The target is a bacterial bAvd-like domain-containing protein, or possibly one domain of it. Its binding site is a mostly helical surface with an adjoining loop, and the binder is an antibody Fv.

Target sequence: MNYQRLPIWQQANRLLFELEISVKQFSRYHKYSVGLELRQTVLRLCKAIHRAFTRKNSKIKCIQHVVELIDDLKFQLQLTKELKAFKNFAQYEQLAELVVSLGKQAGGWFKQAKAEVNKVKLSVNLN

Starting design: VH: QVQLQESGPGLVKPSETLSLTCTVSGFSDGPYLRHWVRQAPGKGLEWLGVILSEDFQFYNTPFTSRLTISVDTSKNQFSLKLSSVTAADTAVYYCARGSIDEGPHWGQGTLVTVSS VL: EIVLTQSPDFQSVTPKEKVTITCRASQSVDDDLHWYQQKPDQSPKLLIKHADTLESGIPSRFSGSGSGTDFTLTINSLEAEDAATYYCQQNYESSRTFGQGTKLEIK

Residues are numbered sequentially along each chain, and the binder's are marked heavy or light. All structures and outcomes here are a model's predictions, plausible but untested by experiment.

## Heavy S53A

What happens when heavy S53A removes a hydroxyl from CDR-H2?

The design is far less likely to bind than the start, by the model. The serine rests against target V100, whereas the alanine variant cannot be placed reliably on the target. The hydroxyl may support the loop's shape, though the contact with V100 alone does not explain the loss.

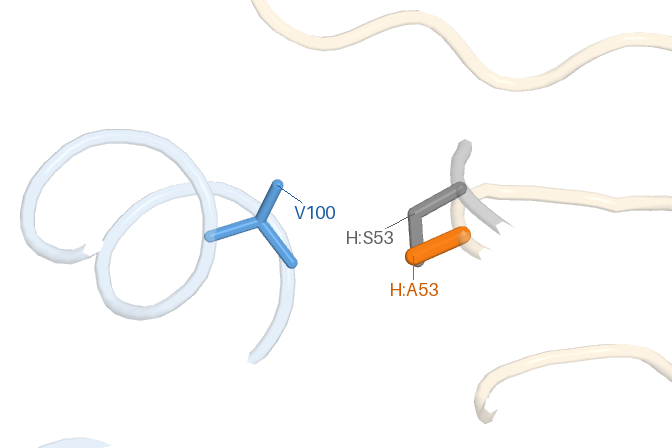
Heavy S53A beside target V100, with the old side chain in gray, the new one in orange and the target in blue. Here and below, any dashes link polar atoms that lie close in one sampled model; the text follows the consensus of the predictions, so the two can differ.

## Light E93I

Does light E93I, which trades an acid for a hydrophobic side chain in CDR-L3, make a difference?

It ranks about level with the start and is not kept. Either side chain only grazes target F89, which probably leaves its chemistry little to act on.

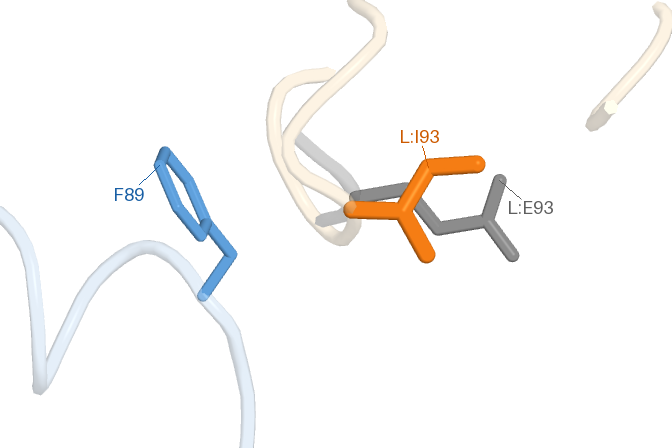
Light E93I near target F89.

## Heavy L52I

How does heavy L52I, which moves a side-chain branch in CDR-H2, fare?

It is predicted to bind better and becomes the best design so far. Leucine lies against target A96, E97 and V100, and isoleucine keeps the latter two. Elsewhere, heavy L33 now meets target E97, while heavy D55 gains a salt bridge to target K74 and a backbone hydrogen bond to Q78. Branching nearer the backbone may help these neighbours settle onto the helices.

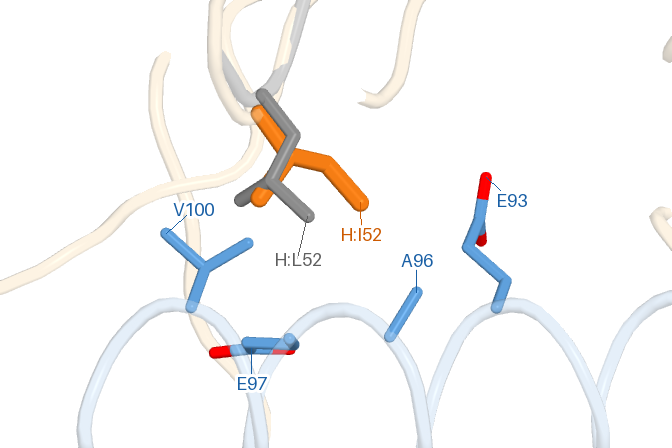
Heavy L52I with target E93, A96, E97 and V100.

## Heavy P31V

What does heavy P31V do in CDR-H1?

This design ranks higher, and the substitution is carried forward alongside heavy L52I. In the preceding design the proline only brushes target E97, but valine sits against V100, S101 and K104. A freer backbone and a branched nonpolar side chain plausibly fit this stretch of helix more closely.

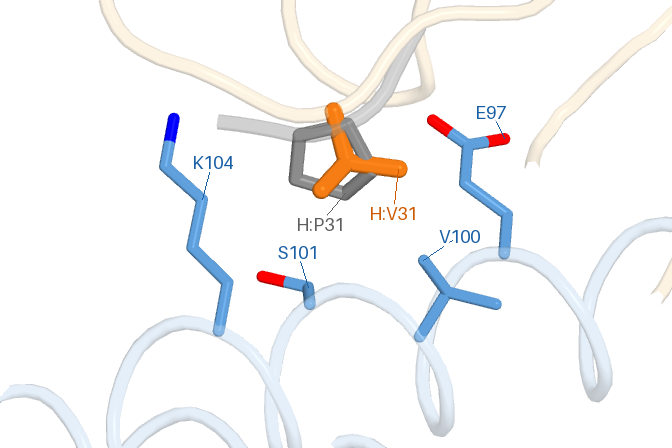
Heavy P31V with target E97, V100, S101 and K104.

## Heavy L33N

What comes of making CDR-H1 more polar with heavy L33N?

The prediction hardly moves, so leucine stays. Leucine contacts target E93 and E97, while asparagine touches only E97 but hydrogen-bonds to it. The new bond may offset the lost packing.

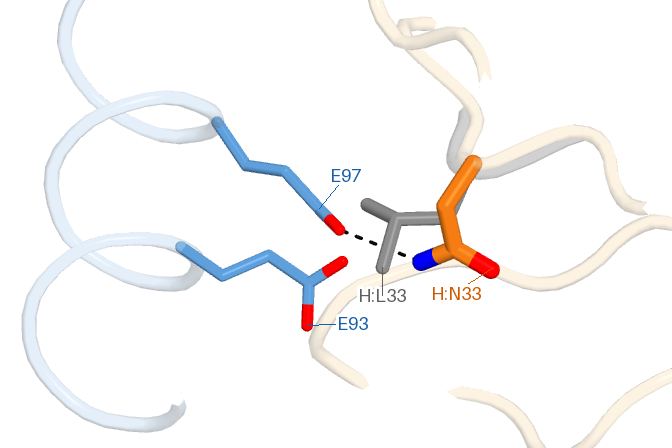
Heavy L33N beside target E93 and E97.

## Heavy F58D

How does the design respond when heavy F58D replaces a CDR-H2 ring with an acid?

It scores far below the best design so far. Phenylalanine leans on target F89 and Y92. Aspartate keeps F89 and forms a salt bridge with K81, but loses Y92. Even with an added contact between heavy V31 and target E97, the charge pair seems a poor replacement for aromatic packing.

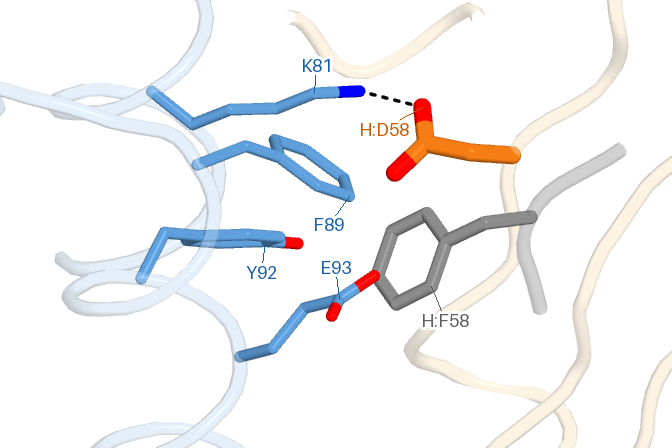
Heavy F58D among target K81, F89, Y92 and E93.

## Heavy S53W

What if heavy S53W puts a bulky ring into CDR-H2?

The result is expected to be a far weaker binder. Serine's contact with target V100 gives way to a complex the model cannot settle on. Tryptophan may crowd the helix, but since the small alanine also fares badly, the position probably depends on serine's hydroxyl as well as its size.

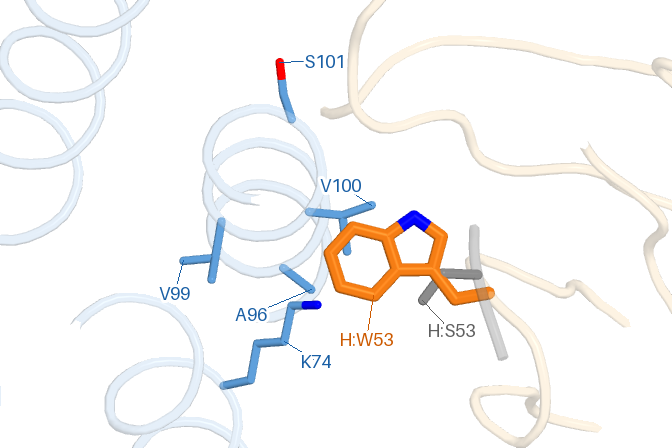
Heavy S53W laid onto the earlier design's pose, with target K74, A96, V99, V100 and S101.

## Light R96I

What follows when light R96I removes a positive charge from CDR-L3?

The design ranks far lower. Arginine forms a salt bridge with target E93, which the short, uncharged isoleucine cannot do, and no dependable bound arrangement emerges. This suggests that the charge pair anchors the light chain.

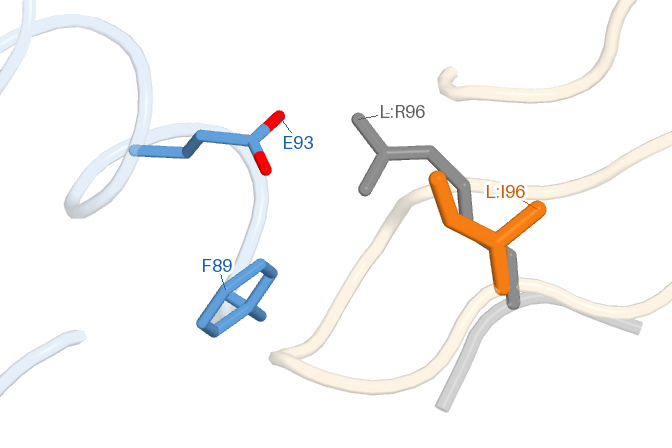
Light R96I laid onto the earlier design's pose, with target F89 and E93.

## Heavy I100Y

Does an aromatic side chain in CDR-H3, from heavy I100Y, change the outlook?

It is predicted to bind about equally well, and isoleucine is retained. Isoleucine nestles among target R14, Q94, E97 and L98, with a backbone hydrogen bond to E97. Tyrosine preserves that bond and packs against just R14 and Q94, adding a hydrogen bond to Q94 that may make up the difference.

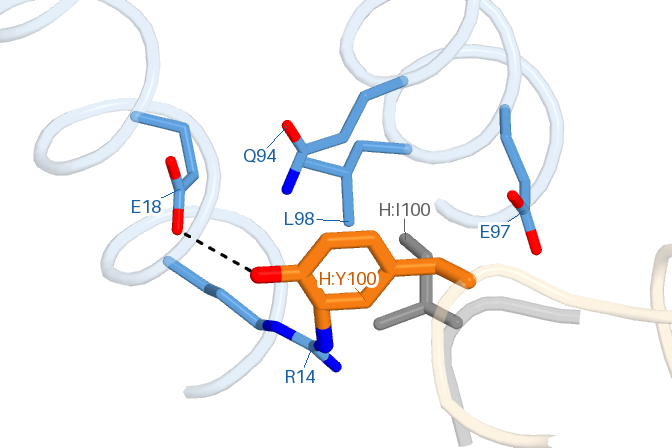
Heavy I100Y with target R14, E18, Q94, E97 and L98.

## Light R96K

How does light R96K, an exchange of one basic residue for another in CDR-L3, compare?

It scores below the best design so far. Lysine keeps the salt bridge to target E93 and also touches F89. Retaining the charge appears to spare it the larger drop seen with isoleucine, but arginine's broad guanidinium group may pair with the carboxylate in a better geometry.

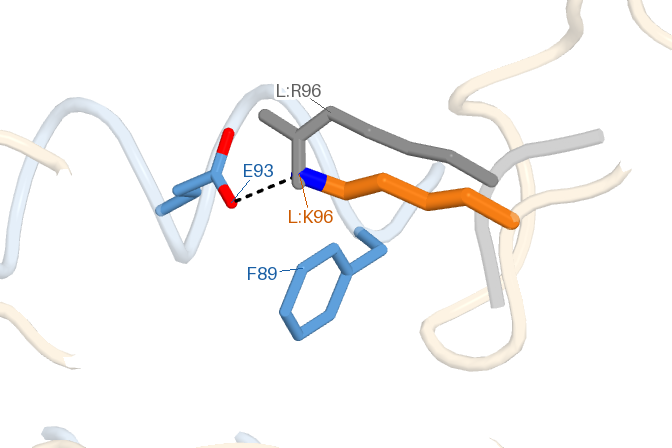
Light R96K beside target F89 and E93.

## Heavy I100V

What is the effect of trimming a CDR-H3 side chain by one carbon with heavy I100V?

The ranking is essentially unchanged, and the substitution is set aside. Valine gives up target Q94 and L98 but holds on to R14 and E97, including the backbone hydrogen bond. Isoleucine, tyrosine and valine all share that bond and the R14 contact, which may matter more than side-chain size.

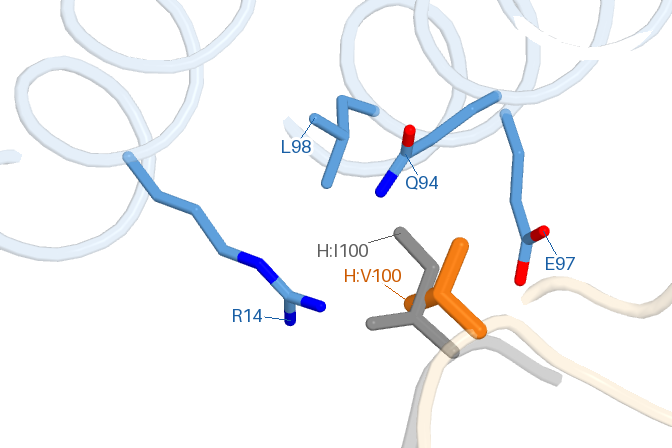
Heavy I100V with target R14, Q94, E97 and L98.

## Light D52T

Where does light D52T, which neutralizes an acid in CDR-L2, leave the design?

By the model it is more likely to bind, making it the best design so far. Neither aspartate nor threonine has a lasting contact with the target, so the contacts do not explain the gain. An indirect effect on loop shape or overall charge is possible.

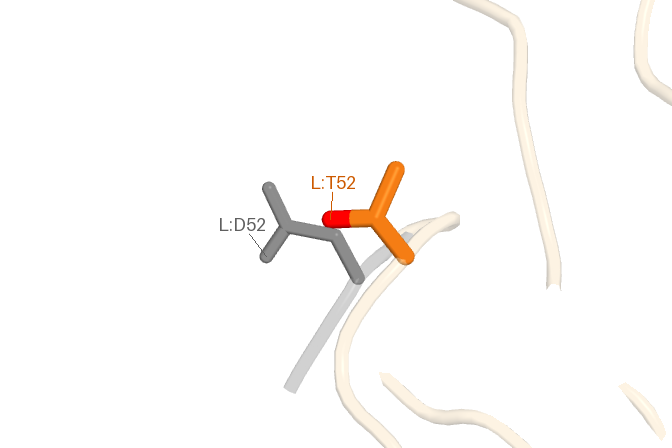
Light D52T, with no target residue close enough to be drawn.

## Heavy I52M

How does a longer, flexible side chain in CDR-H2, from heavy I52M, perform?

It is predicted to bind worse. Isoleucine by now touches only target V100, while methionine also reaches A96 and E97, and heavy F56 and F58 pick up target E93 and K81, respectively. However, heavy L33 loses target E97, heavy S53 loses target V100, and the salt bridge from heavy D55 to target K74 breaks. The extra reach seems to come at the neighbours' expense.

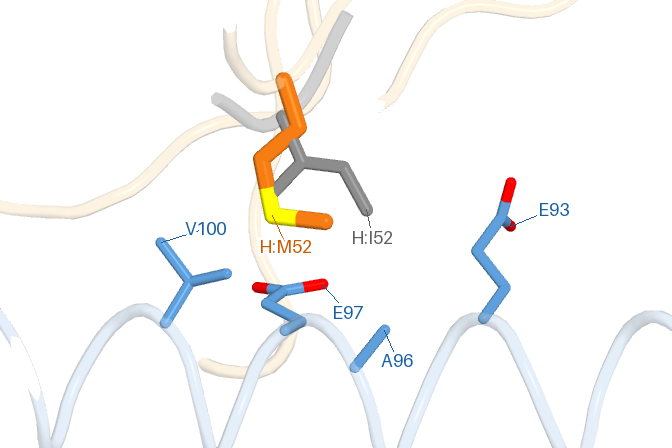
Heavy I52M with target E93, A96, E97 and V100.

## Heavy D29L

What happens when heavy D29L turns a CDR-H1 acid into a hydrophobic residue?

The design ranks lower. Aspartate forms a salt bridge with target K104, whereas leucine finds no stable partner. Losing that attraction with no packing in return is the likely cost.

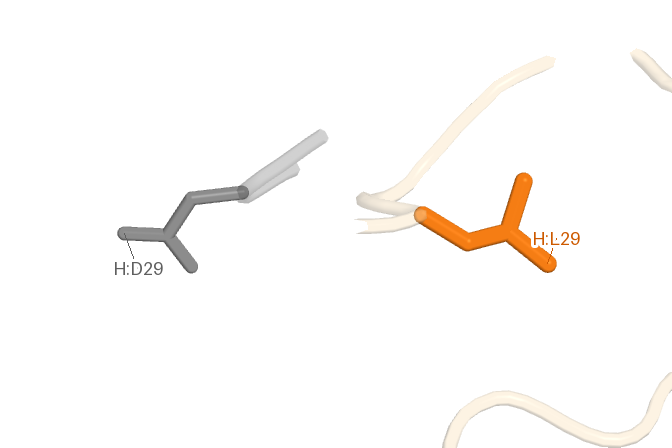
Heavy D29L, with the old binder laid onto the new pose and no target residue close enough to be drawn.

## Heavy F56E

What does the model make of heavy F56E, which adds a negative charge to CDR-H2?

It expects a far weaker binder. Phenylalanine fits among target K74, Q78, Y92, A96 and V100, but glutamate retains only Y92, to which it hydrogen-bonds. Heavy F58 gains target K81, yet heavy L33 and I52 lose their packing against target E97 and V100, and heavy D55 loses its bond to target Q78. The ring probably fills a hollow and helps seat the surrounding residues.

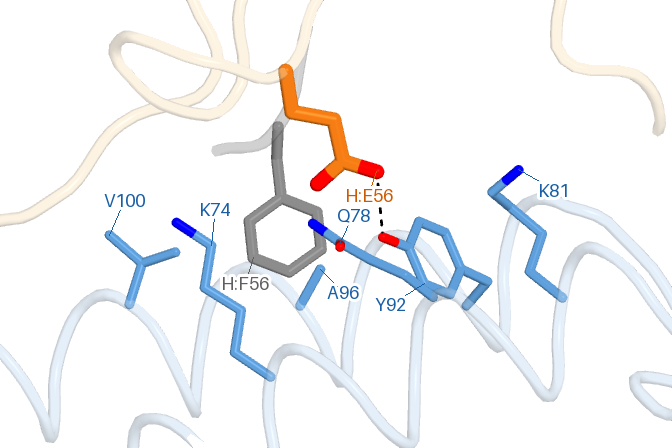
Heavy F56E among target K74, Q78, K81, Y92, A96 and V100.

## Light D32S

Does light D32S, which places a small neutral residue in CDR-L1, shift the prediction?

It scores about the same as the best design so far and is not adopted. Aspartate hydrogen-bonds to target N88 in the loop, while serine scarcely reaches it, so that bond appears dispensable.

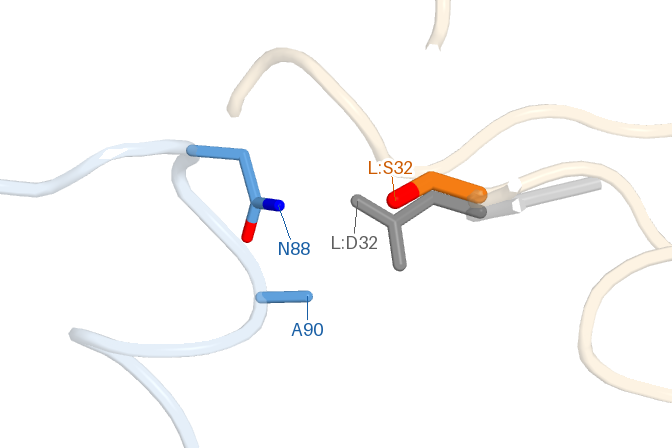
Light D32S near target N88 and A90.

## Light D32V

What about a nonpolar residue at the same position, with light D32V?

This design is predicted to bind better, and the substitution is kept. Valine loses the hydrogen bond and only skims target N88 and A90, but light N91 now packs against target A90 and hydrogen-bonds to target E93. Since serine also removes the charge without a gain, valine's shape or hydrophobicity probably helps position CDR-L3.

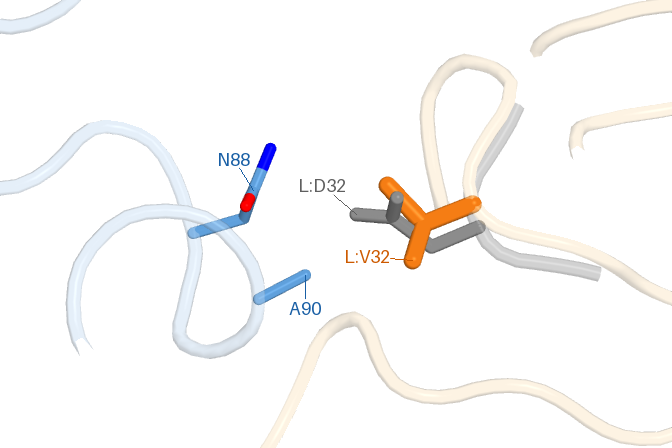
Light D32V near target N88 and A90.

## The resulting design

The best design overall combines heavy P31V and L52I with light D32V and D52T. It ranks far above the start, and its interface is modelled with confidence.

Final design: VH: QVQLQESGPGLVKPSETLSLTCTVSGFSDGVYLRHWVRQAPGKGLEWLGVIISEDFQFYNTPFTSRLTISVDTSKNQFSLKLSSVTAADTAVYYCARGSIDEGPHWGQGTLVTVSS VL: EIVLTQSPDFQSVTPKEKVTITCRASQSVDDVLHWYQQKPDQSPKLLIKHATTLESGIPSRFSGSGSGTDFTLTINSLEAEDAATYYCQQNYESSRTFGQGTKLEIK

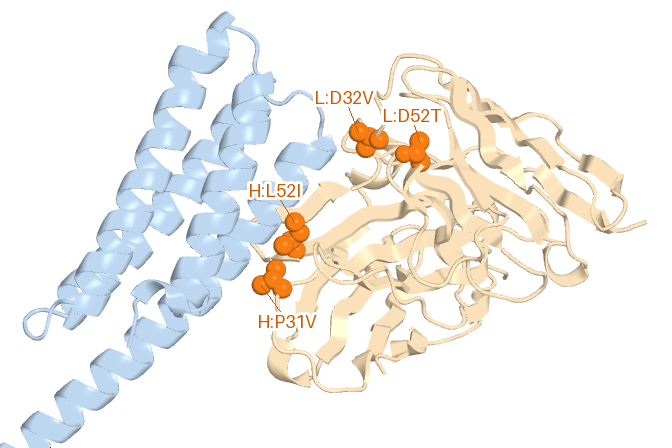
The whole final complex, with the target in pale blue, the binder in pale orange and the side chains that differ from the start as orange spheres.

## What does this target want from a binder?

The predictions favor a nonpolar core, with aromatic rings at heavy 56 and 58 covering target F89, Y92, A96 and V100. Around target V100 they prefer compact side chains: valine at heavy 31, isoleucine at heavy 52 and serine at heavy 53.

Beyond that core they favor complementary charges, especially arginine at light 96 for target E93, and also aspartate at heavy 29 for target K104. Heavy D55, heavy D101 and light D30 pair with target K74, R14 and K87, respectively, though no substitution tests them. Valine at light 32 and threonine at light 52 seem to help indirectly. There is more latitude at heavy 33, heavy 100 and light 93, where the alternatives tried make little difference.

The predictions argue against replacing either ring with an acid, shrinking or greatly enlarging heavy S53, putting methionine at heavy 52, or removing the charge at heavy 29 or light 96, where even lysine falls short. On this surface, a new contact is unlikely to help if it costs aromatic packing or disturbs the neighbouring residues.